# Fitting antibody loops to an acidic helix on YdhR

How can an antibody grip a surface where carboxylates sit beside nonpolar side chains? A carboxylate needs polar partners to replace the water it loses, while its oily neighbours need close packing. This largely helical site on the bacterial monooxygenase YdhR poses both problems.

Target sequence: MKQLLVFEFPSTGPFGPEAEAAYADLADDIAGQEGLVWKVWTEDPQREVAGGVYLFADEASARAYVEKHTARLAGFGITDITATAYEVNEGLSRVDHALLER

Starting antibody Fv: VH: QVQLVESGGGVVRPGRSLRLSCAASGFSISKFKMNWVRQAPGKGLEWVAYIRIHAGRKYYRDSVKGRFTISRDDSKNTLYLQMNSLRTEDTAVYYCARRTNPFSDDPDAHPGMDVWGLGTTVTVSS VL: DIVMTQSPLSLSVTPGEPASISCRSSQSLQYPNGPTRFDWYLQKPGHSPQLLIYLVSNRASGVPDRFSGSGSGTEYTLKISRVEAEDVGVYYCMQDFLGSITFGQGTKLEIK

A model of the two together, with the target as the first chain:
Amino acid sequence: MKQLLVFEFPSTGPFGPEAEAAYADLADDIAGQEGLVWKVWTEDPQREVAGGVYLFADEASARAYVEKHTARLAGFGITDITATAYEVNEGLSRVDHALLER
Amino acid sequence: QVQLVESGGGVVRPGRSLRLSCAASGFSISKFKMNWVRQAPGKGLEWVAYIRIHAGRKYYRDSVKGRFTISRDDSKNTLYLQMNSLRTEDTAVYYCARRTNPFSDDPDAHPGMDVWGLGTTVTVSS
Amino acid sequence: DIVMTQSPLSLSVTPGEPASISCRSSQSLQYPNGPTRFDWYLQKPGHSPQLLIYLVSNRASGVPDRFSGSGSGTEYTLKISRVEAEDVGVYYCMQDFLGSITFGQGTKLEIK
Repeated sequence: MKQLLVFEFPSTGPFGPEAEAAYADLADDIAGQEGLVWKVWTEDPQREVAGGVYLFADEASARAYVEKHTARLAGFGITDITATAYEVNEGLSRVDHALLER
Repeated sequence: QVQLVESGGGVVRPGRSLRLSCAASGFSISKFKMNWVRQAPGKGLEWVAYIRIHAGRKYYRDSVKGRFTISRDDSKNTLYLQMNSLRTEDTAVYYCARRTNPFSDDPDAHPGMDVWGLGTTVTVSS
Repeated sequence: DIVMTQSPLSLSVTPGEPASISCRSSQSLQYPNGPTRFDWYLQKPGHSPQLLIYLVSNRASGVPDRFSGSGSGTEYTLKISRVEAEDVGVYYCMQDFLGSITFGQGTKLEIK
């Protein structure tokens, strides 16, 4: 069962092009994550939050990533992390042009 | 034995081209950002370019942008630097170096440029 | 571009004595959500550079524990508790903050 993860956490930046440069190595690491189909990086400078929306191939890979990434962010001093997983309605999602496979 | 070996250096006149190669053995370059770093005679280290693992995005120092092209062929385990419109100030020893991802959870990973080649000499003179 | 400024540029040390090399960056190398991307490299005479300290304070494999790194913000220090003859060479700091890479000018360490 495919899983959609939504991560959000407090962040004072960097955002935008500066974030692209600062987090390029993190993006490379996430791209190799077991079971990851894709990630969309999210940010809102006004609310001072950052995060991501992820599609994982299955619940086990999504759960493993939540543990790994939450610990990684905590190691950088980030608390107040929200991570929520959802099952995907694949039929409805495909009607709306979702890319559910790599 | 983890190893990087550069080749393709030489003596050329300004305006000419050279192509440098860096052959890796003992590891796969597909897992690493790959760099070119140069050192002019009697001078310090100067970063030239790197190429990322995924999506293959390339980054250059301003003075070489538009003239140099970094590329990688992971199937041949080889890094390249195409140097066009060479200038006398490009005269240097050119090193390749791998760089490990500091965000990697690999327990054997050593962030930074942990493996360097022996260098290849490029001399640009009239 | 982040300018890395080393001090001193040259250092002459009696064997067995301590040595200290400073590196100052033109802006902070720290951001809230990541490691401090600062390294030290050693280039021994006639050799390629080698990684000495990564991420401010971590010794690379095979580096003796007489080498230590510290610092934060814009100020970083490499210390050698007792200099040995094999420590001769040029020491470079390097930053990899925000996708650009710059080295310091180098500090040449010699034995008195």

Every structure here, like every gain, loss or tie, is computed rather than measured. H: and L: mark the antibody's heavy and light chains, each numbered sequentially, and unprefixed residues belong to the target. Each step is compared with the reference, the best design so far, and its edits carry forward only if it becomes the new reference.

## L:Tyr31 to Leu

L:Tyr31 lies against Ala22 and Tyr23 and hydrogen-bonds to the Ala22 backbone. What happens with leucine there?

The prediction is about level, so tyrosine stays. Leucine touches Pro14, Ala22 and Tyr23, and this packing may offset the lost bond.

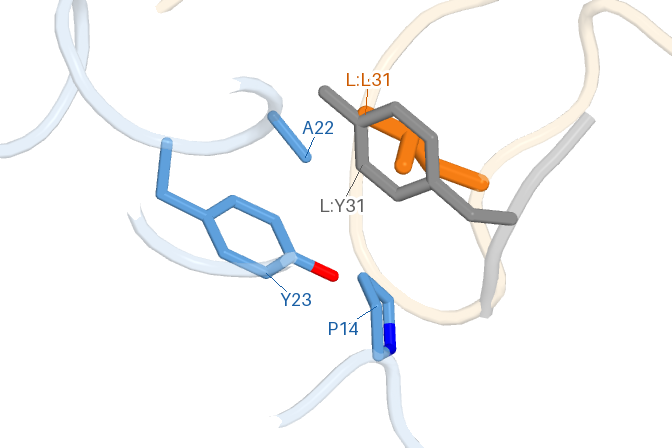
L:Tyr31 (gray) to Leu (orange), with target residues Pro14, Ala22 and Tyr23 in blue. Only one of the repeated predictions is pictured each time, with dashes for its possible hydrogen bonds; the text counts only contacts that most of the models share.

## L:Arg37 to Tyr

L:Arg37 forms a salt bridge with Asp25. How does neutral tyrosine compare?

It gives a better predicted binder, which becomes the reference. Tyrosine hydrogen-bonds to Asp25 and rests against it, while H:Arg99 replaces H:Lys33 as a salt-bridge partner. This arrangement apparently outweighs two backbone hydrogen bonds lost elsewhere.

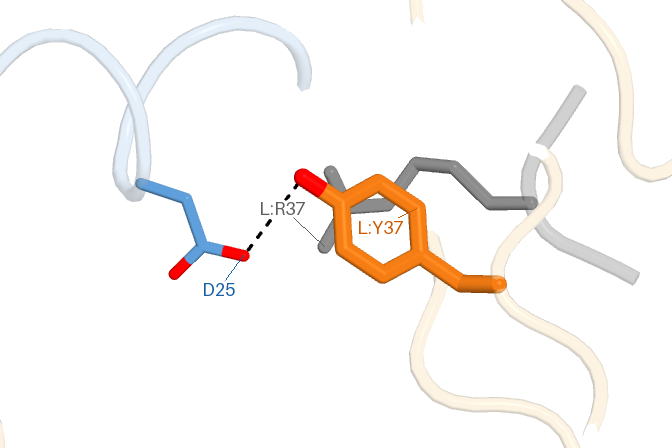
L:Arg37 to Tyr, beside Asp25.

## L:Tyr37 to His

Can histidine, another polar ring, take over the hydrogen bond from L:Tyr37 to Asp25?

The modelled interaction gets weaker. Histidine hardly reaches Asp25, probably because it is shorter, and contacts gained elsewhere do not compensate.

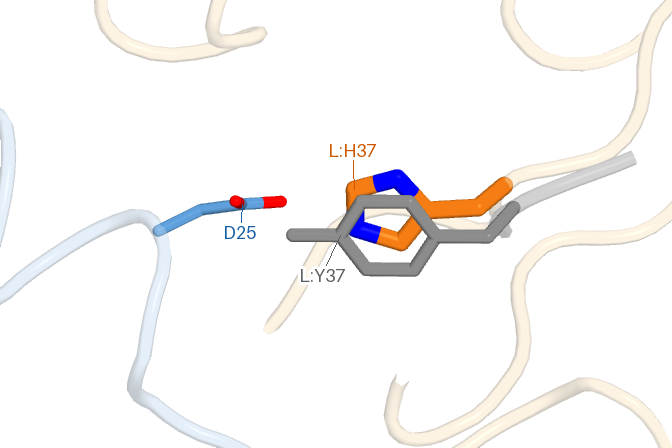
L:Tyr37 to His, beside Asp25.

## H:Arg52 to Gln and H:Ile53 to Leu

H:Arg52 touches Ala24 and forms salt bridges with Asp25 and Asp28, while H:Ile53 rests on Asp28. What do glutamine and leucine offer?

The pair underperforms in silico. Leucine keeps the Asp28 contact, but glutamine only grazes Ala24 and Asp28. The two missing salt bridges are the likely cost, even though H:Lys33 pairs with Asp25 again.

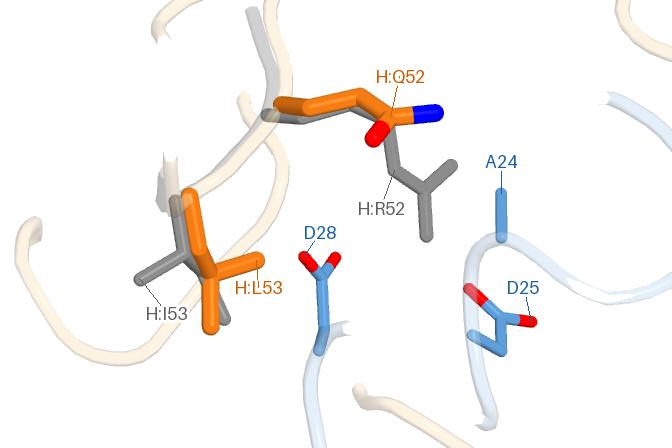
H:Arg52 to Gln and H:Ile53 to Leu, with Ala24, Asp25 and Asp28.

## H:Asn101 to Arg and H:Phe103 to Ser

H:Asn101 hydrogen-bonds to the Asp25 backbone, and H:Phe103 spans Asp25, Leu26, Asp29, Arg72 and Phe76. What follows from adding a charge and removing a ring?

This design comes out far behind in the prediction. It cannot be placed reliably on the target, so no contacts show which edit matters more.

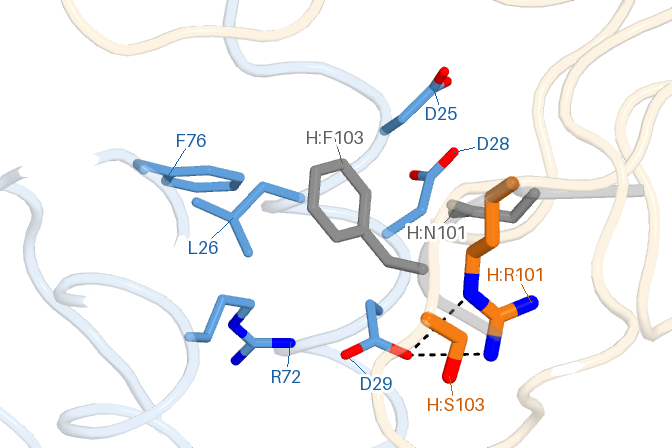
H:Asn101 to Arg and H:Phe103 to Ser, with Asp25, Leu26, Asp28, Asp29, Arg72 and Phe76.

## H:Arg52 to Tyr and H:His54 to Lys

H:Arg52 pairs with Asp25 and Asp28, and H:His54 touches Asp28 and Ala31. Can the positive charge move two places along the loop?

The result is a much poorer predicted binder. Tyrosine meets Ala24 and Asp28 without salt bridges. Lysine bonds to the Ala31 backbone but lies near the target's Arg102, so repulsion may compound the lost attraction.

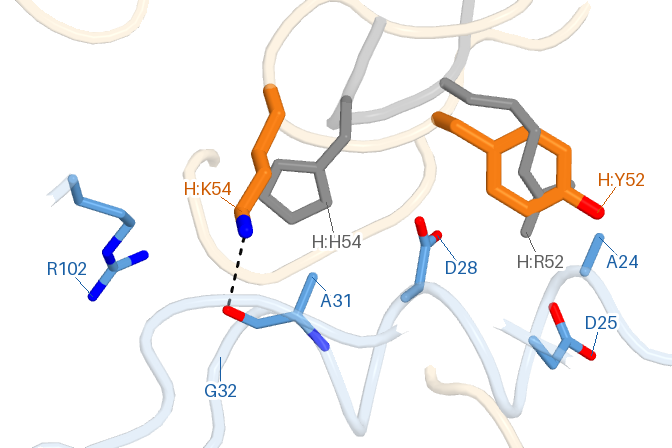
H:Arg52 to Tyr and H:His54 to Lys, with Ala24, Asp25, Asp28, Ala31 and Arg102.

## L:Tyr31 to Phe and L:Tyr37 to Phe

In the reference, L:Tyr31 hydrogen-bonds to Glu18 and L:Tyr37 to Asp25. Do their hydroxyls matter?

Without them, the design is expected to be a weaker binder. L:Phe31 keeps only Ala22, and L:Phe37 merely brushes Ala22 and Asp25. Since leucine is tolerated at L:31 in the first step, L:37 is the likelier cause, though it is not isolated here.

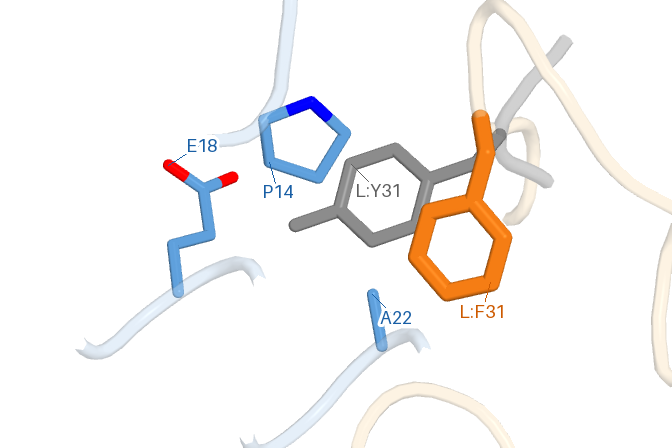
L:Tyr31 to Phe, with Pro14, Glu18 and Ala22.

## H:Arg52 to Val and H:Pro102 to His

H:Arg52 bridges Asp25 and Asp28, while H:Pro102 sits against Asp25. How do valine and histidine fare in their places?

They underperform badly in silico, leaving the antibody's placement uncertain. Lost charge pairing and an altered loop shape are plausible reasons, but there are no reliable contacts to check.

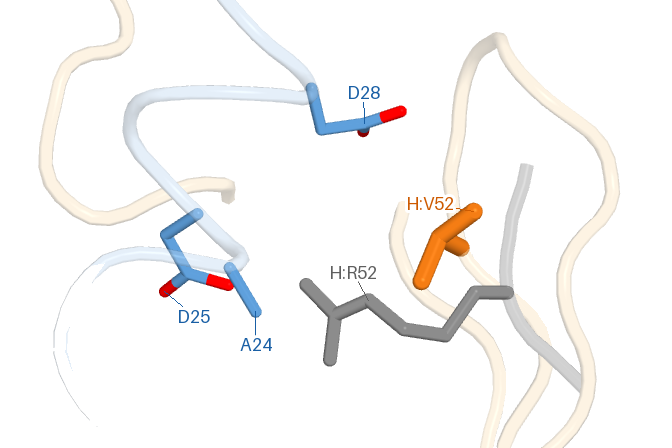
H:Arg52 to Val, with Ala24, Asp25 and Asp28.

## H:Phe103 to Val

H:Phe103 reaches from Asp25, Leu26 and Asp29 across to Arg72 and Phe76. Will a smaller hydrophobic side chain serve?

The modelled interaction gets far weaker. Valine keeps the first three neighbours but loses Arg72 and Phe76. This single edit suggests that the position needs enough reach to contact both helices.

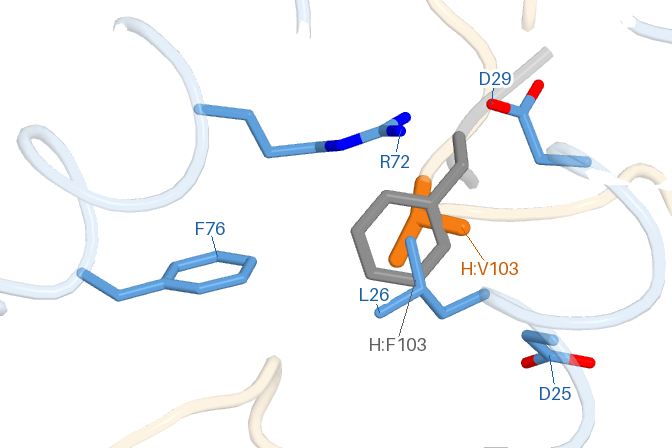
H:Phe103 to Val, with Asp25, Leu26, Asp29, Arg72 and Phe76.

## L:Tyr31 to Leu and L:Gly34 to Leu

L:Tyr31 contacts Pro14, Glu18 and Ala22, whereas L:Gly34 just skims Phe76. What if both become leucine?

The pair comes out ahead in the prediction and enters the reference. L:Leu31 makes only faint contact, but L:Leu34 settles against Pro14 and Tyr23, and L:Pro35 and L:Leu98 gain packing. Added nonpolar burial at L:34 is a plausible reason, although the edits may act together.

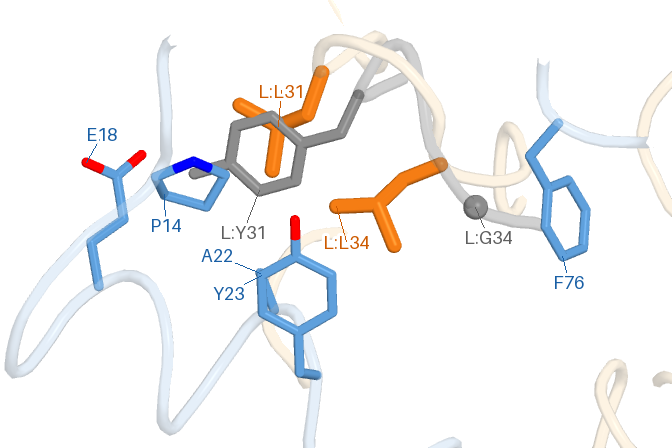
L:Tyr31 to Leu and L:Gly34 to Leu, with Pro14, Glu18, Ala22, Tyr23 and Phe76.

## H:Ile53 to Asn and H:Phe103 to Met

H:Ile53 touches Asp28, and H:Phe103 spans the two helices. What comes of polar asparagine and flexible methionine?

They make a poorer predicted binder. Asparagine scarcely meets Asp28. Methionine keeps a backbone hydrogen bond to Arg72 but no longer packs against it or Asp29. Thinner packing at either position could be responsible.

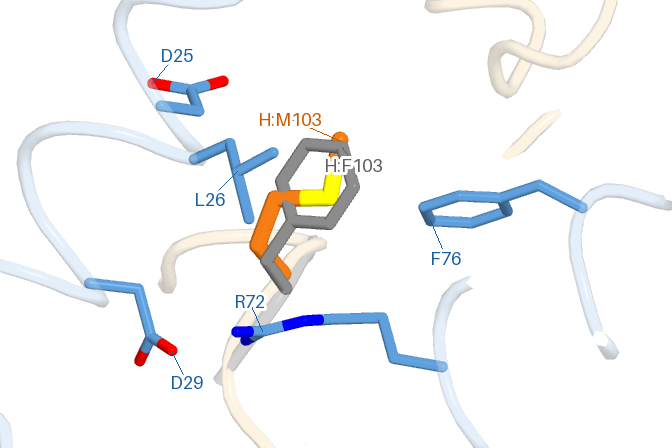
H:Phe103 to Met, with Asp25, Leu26, Asp29, Arg72 and Phe76.

## L:Pro32 to Ser and L:Leu34 to Trp

L:Pro32 grazes Thr12 and Gly13, while L:Leu34 covers Pro14 and Tyr23. Do serine and a bulky tryptophan shift the balance?

Predicted binding is essentially unchanged, and the reference stands. Serine finds no lasting contact. Tryptophan bonds to the Ala22 backbone and lies against Tyr23, Leu26 and Phe76, so there seems to be room for it, though the extra contacts bring the pair no clear advantage.

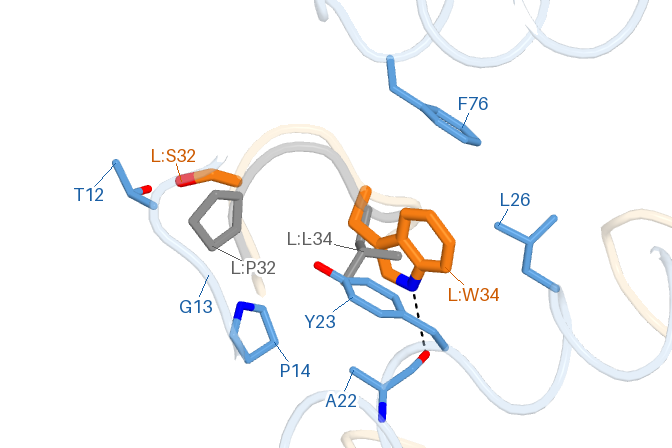
L:Pro32 to Ser and L:Leu34 to Trp, with Thr12, Gly13, Pro14, Ala22, Tyr23, Leu26 and Phe76.

## H:Pro102 to Tyr and H:Asp105 to Gln

H:Pro102 rests on Asp25, and H:Asp105 forms a salt bridge with Lys68. How do an aromatic ring and a neutral amide compare?

They come out behind in the prediction. Tyrosine meets Phe76 instead of Asp25, glutamine touches Lys68 without charge pairing, and L:Tyr37 loses its packing against Asp25. Any of these changes may contribute.

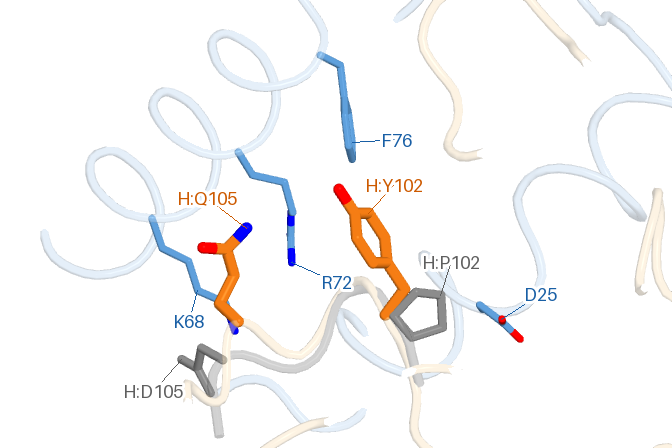
H:Pro102 to Tyr and H:Asp105 to Gln, with Asp25, Lys68, Arg72 and Phe76.

## L:Leu98 to Phe

L:Leu98 lies over Glu18, Ala21 and Ala22. Does a ring make a difference?

The two designs perform about equally in silico, so leucine stays. Phenylalanine covers both alanines, suggesting that either side chain suits these small methyl groups.

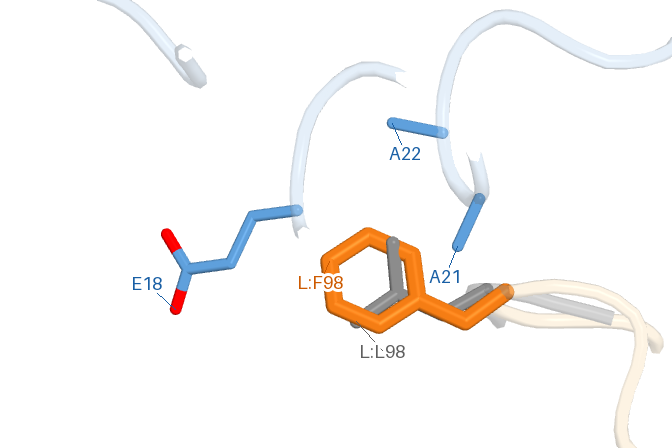
L:Leu98 to Phe, with Glu18, Ala21 and Ala22.

## H:Ile53 to Pro and L:Pro35 to Phe

H:Ile53 contacts Asp28, and L:Pro35 contacts Phe76. What happens when one loop gains a proline and another loses one?

This design is expected to be a stronger binder and becomes the reference. Both positions keep their partners, and L:Leu34 adds Ala22. Proline may steady its loop, or phenylalanine may fit Phe76 better, but the contacts do not settle which.

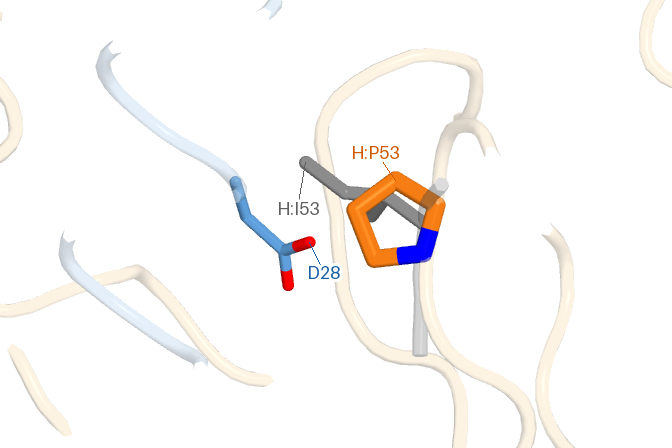
H:Ile53 to Pro, beside Asp28.

## H:Phe103 to Tyr

H:Phe103 sits among Asp25, Leu26, Asp29, Arg72 and Phe76. What does an added hydroxyl do?

The modelled interaction holds about steady, and phenylalanine is retained. Tyrosine meets the same residues, consistent with the ring doing the work.

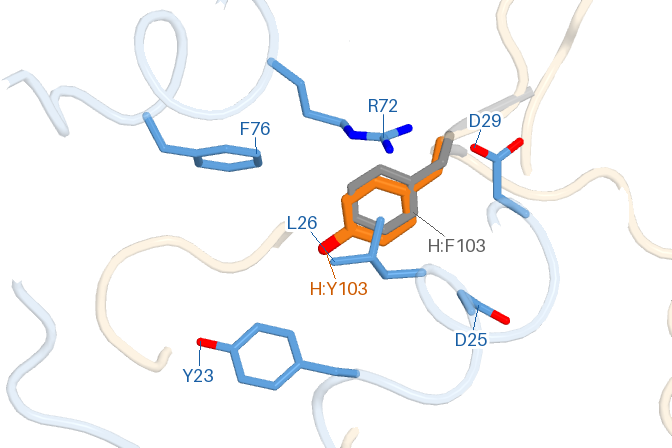
H:Phe103 to Tyr, with Tyr23, Asp25, Leu26, Asp29, Arg72 and Phe76.

## H:Pro53 to Lys and H:Asn101 to Arg

H:Pro53 touches Asp28, and H:Asn101 bonds to the Asp25 backbone. How does this acidic stretch receive two more positive charges?

The design is a far poorer predicted binder, with no dependable placement to inspect. Both steps containing H:Arg101 end this way, hinting that arginine fits poorly there, but neither tests it alone.

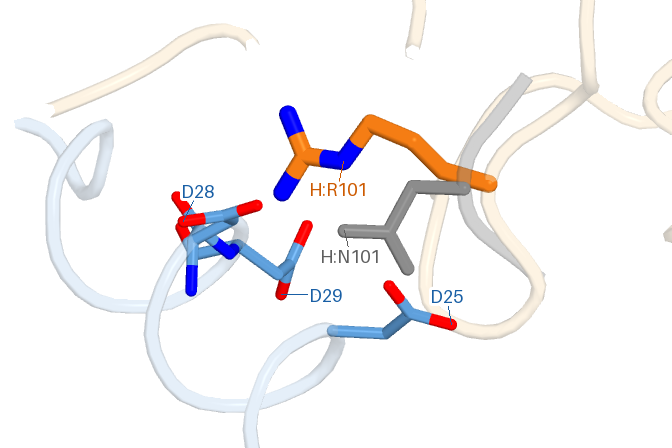
H:Asn101 to Arg, with Asp25, Asp28 and Asp29.

## What the predictions favor

The best design overall carries H:Ile53 to Pro, L:Tyr31 to Leu, L:Gly34 to Leu, L:Pro35 to Phe and L:Arg37 to Tyr. It is a far better predicted binder than the start, with a confidently modelled interface.

Final sequence: VH: QVQLVESGGGVVRPGRSLRLSCAASGFSISKFKMNWVRQAPGKGLEWVAYIRPHAGRKYYRDSVKGRFTISRDDSKNTLYLQMNSLRTEDTAVYYCARRTNPFSDDPDAHPGMDVWGLGTTVTVSS VL: DIVMTQSPLSLSVTPGEPASISCRSSQSLQLPNLFTYFDWYLQKPGHSPQLLIYLVSNRASGVPDRFSGSGSGTEYTLKISRVEAEDVGVYYCMQDFLGSITFGQGTKLEIK

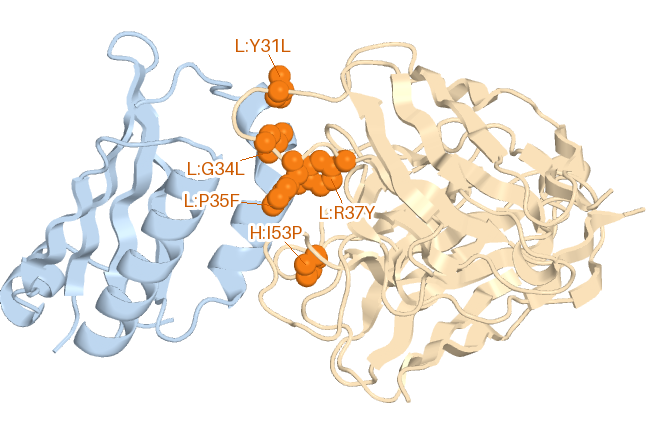
The final complex, with the target pale blue, the antibody pale orange and side chains that differ from the start as orange spheres.

Around Asp25, the predictions favor well-placed polar partners: tyrosine at L:37, H:Arg99, and an H:Arg52 that also reaches Asp28. They favor keeping H:Asn101 and H:Pro102 against Asp25 and H:Asp105 opposite Lys68, although the evidence for these three, as for H:Arg52, comes from paired edits.

For packing, they favor phenylalanine or tyrosine at H:103 to span both helices, along with designs whose hydrophobic side chains at L:34 and L:35 cover Tyr23 and Phe76. L:31 and L:98 are more forgiving. The edits to avoid in these models are those that remove the ring at H:103, the charge at H:52 or the hydroxyl at L:37, and those that add positive charge merely because the surface is acidic.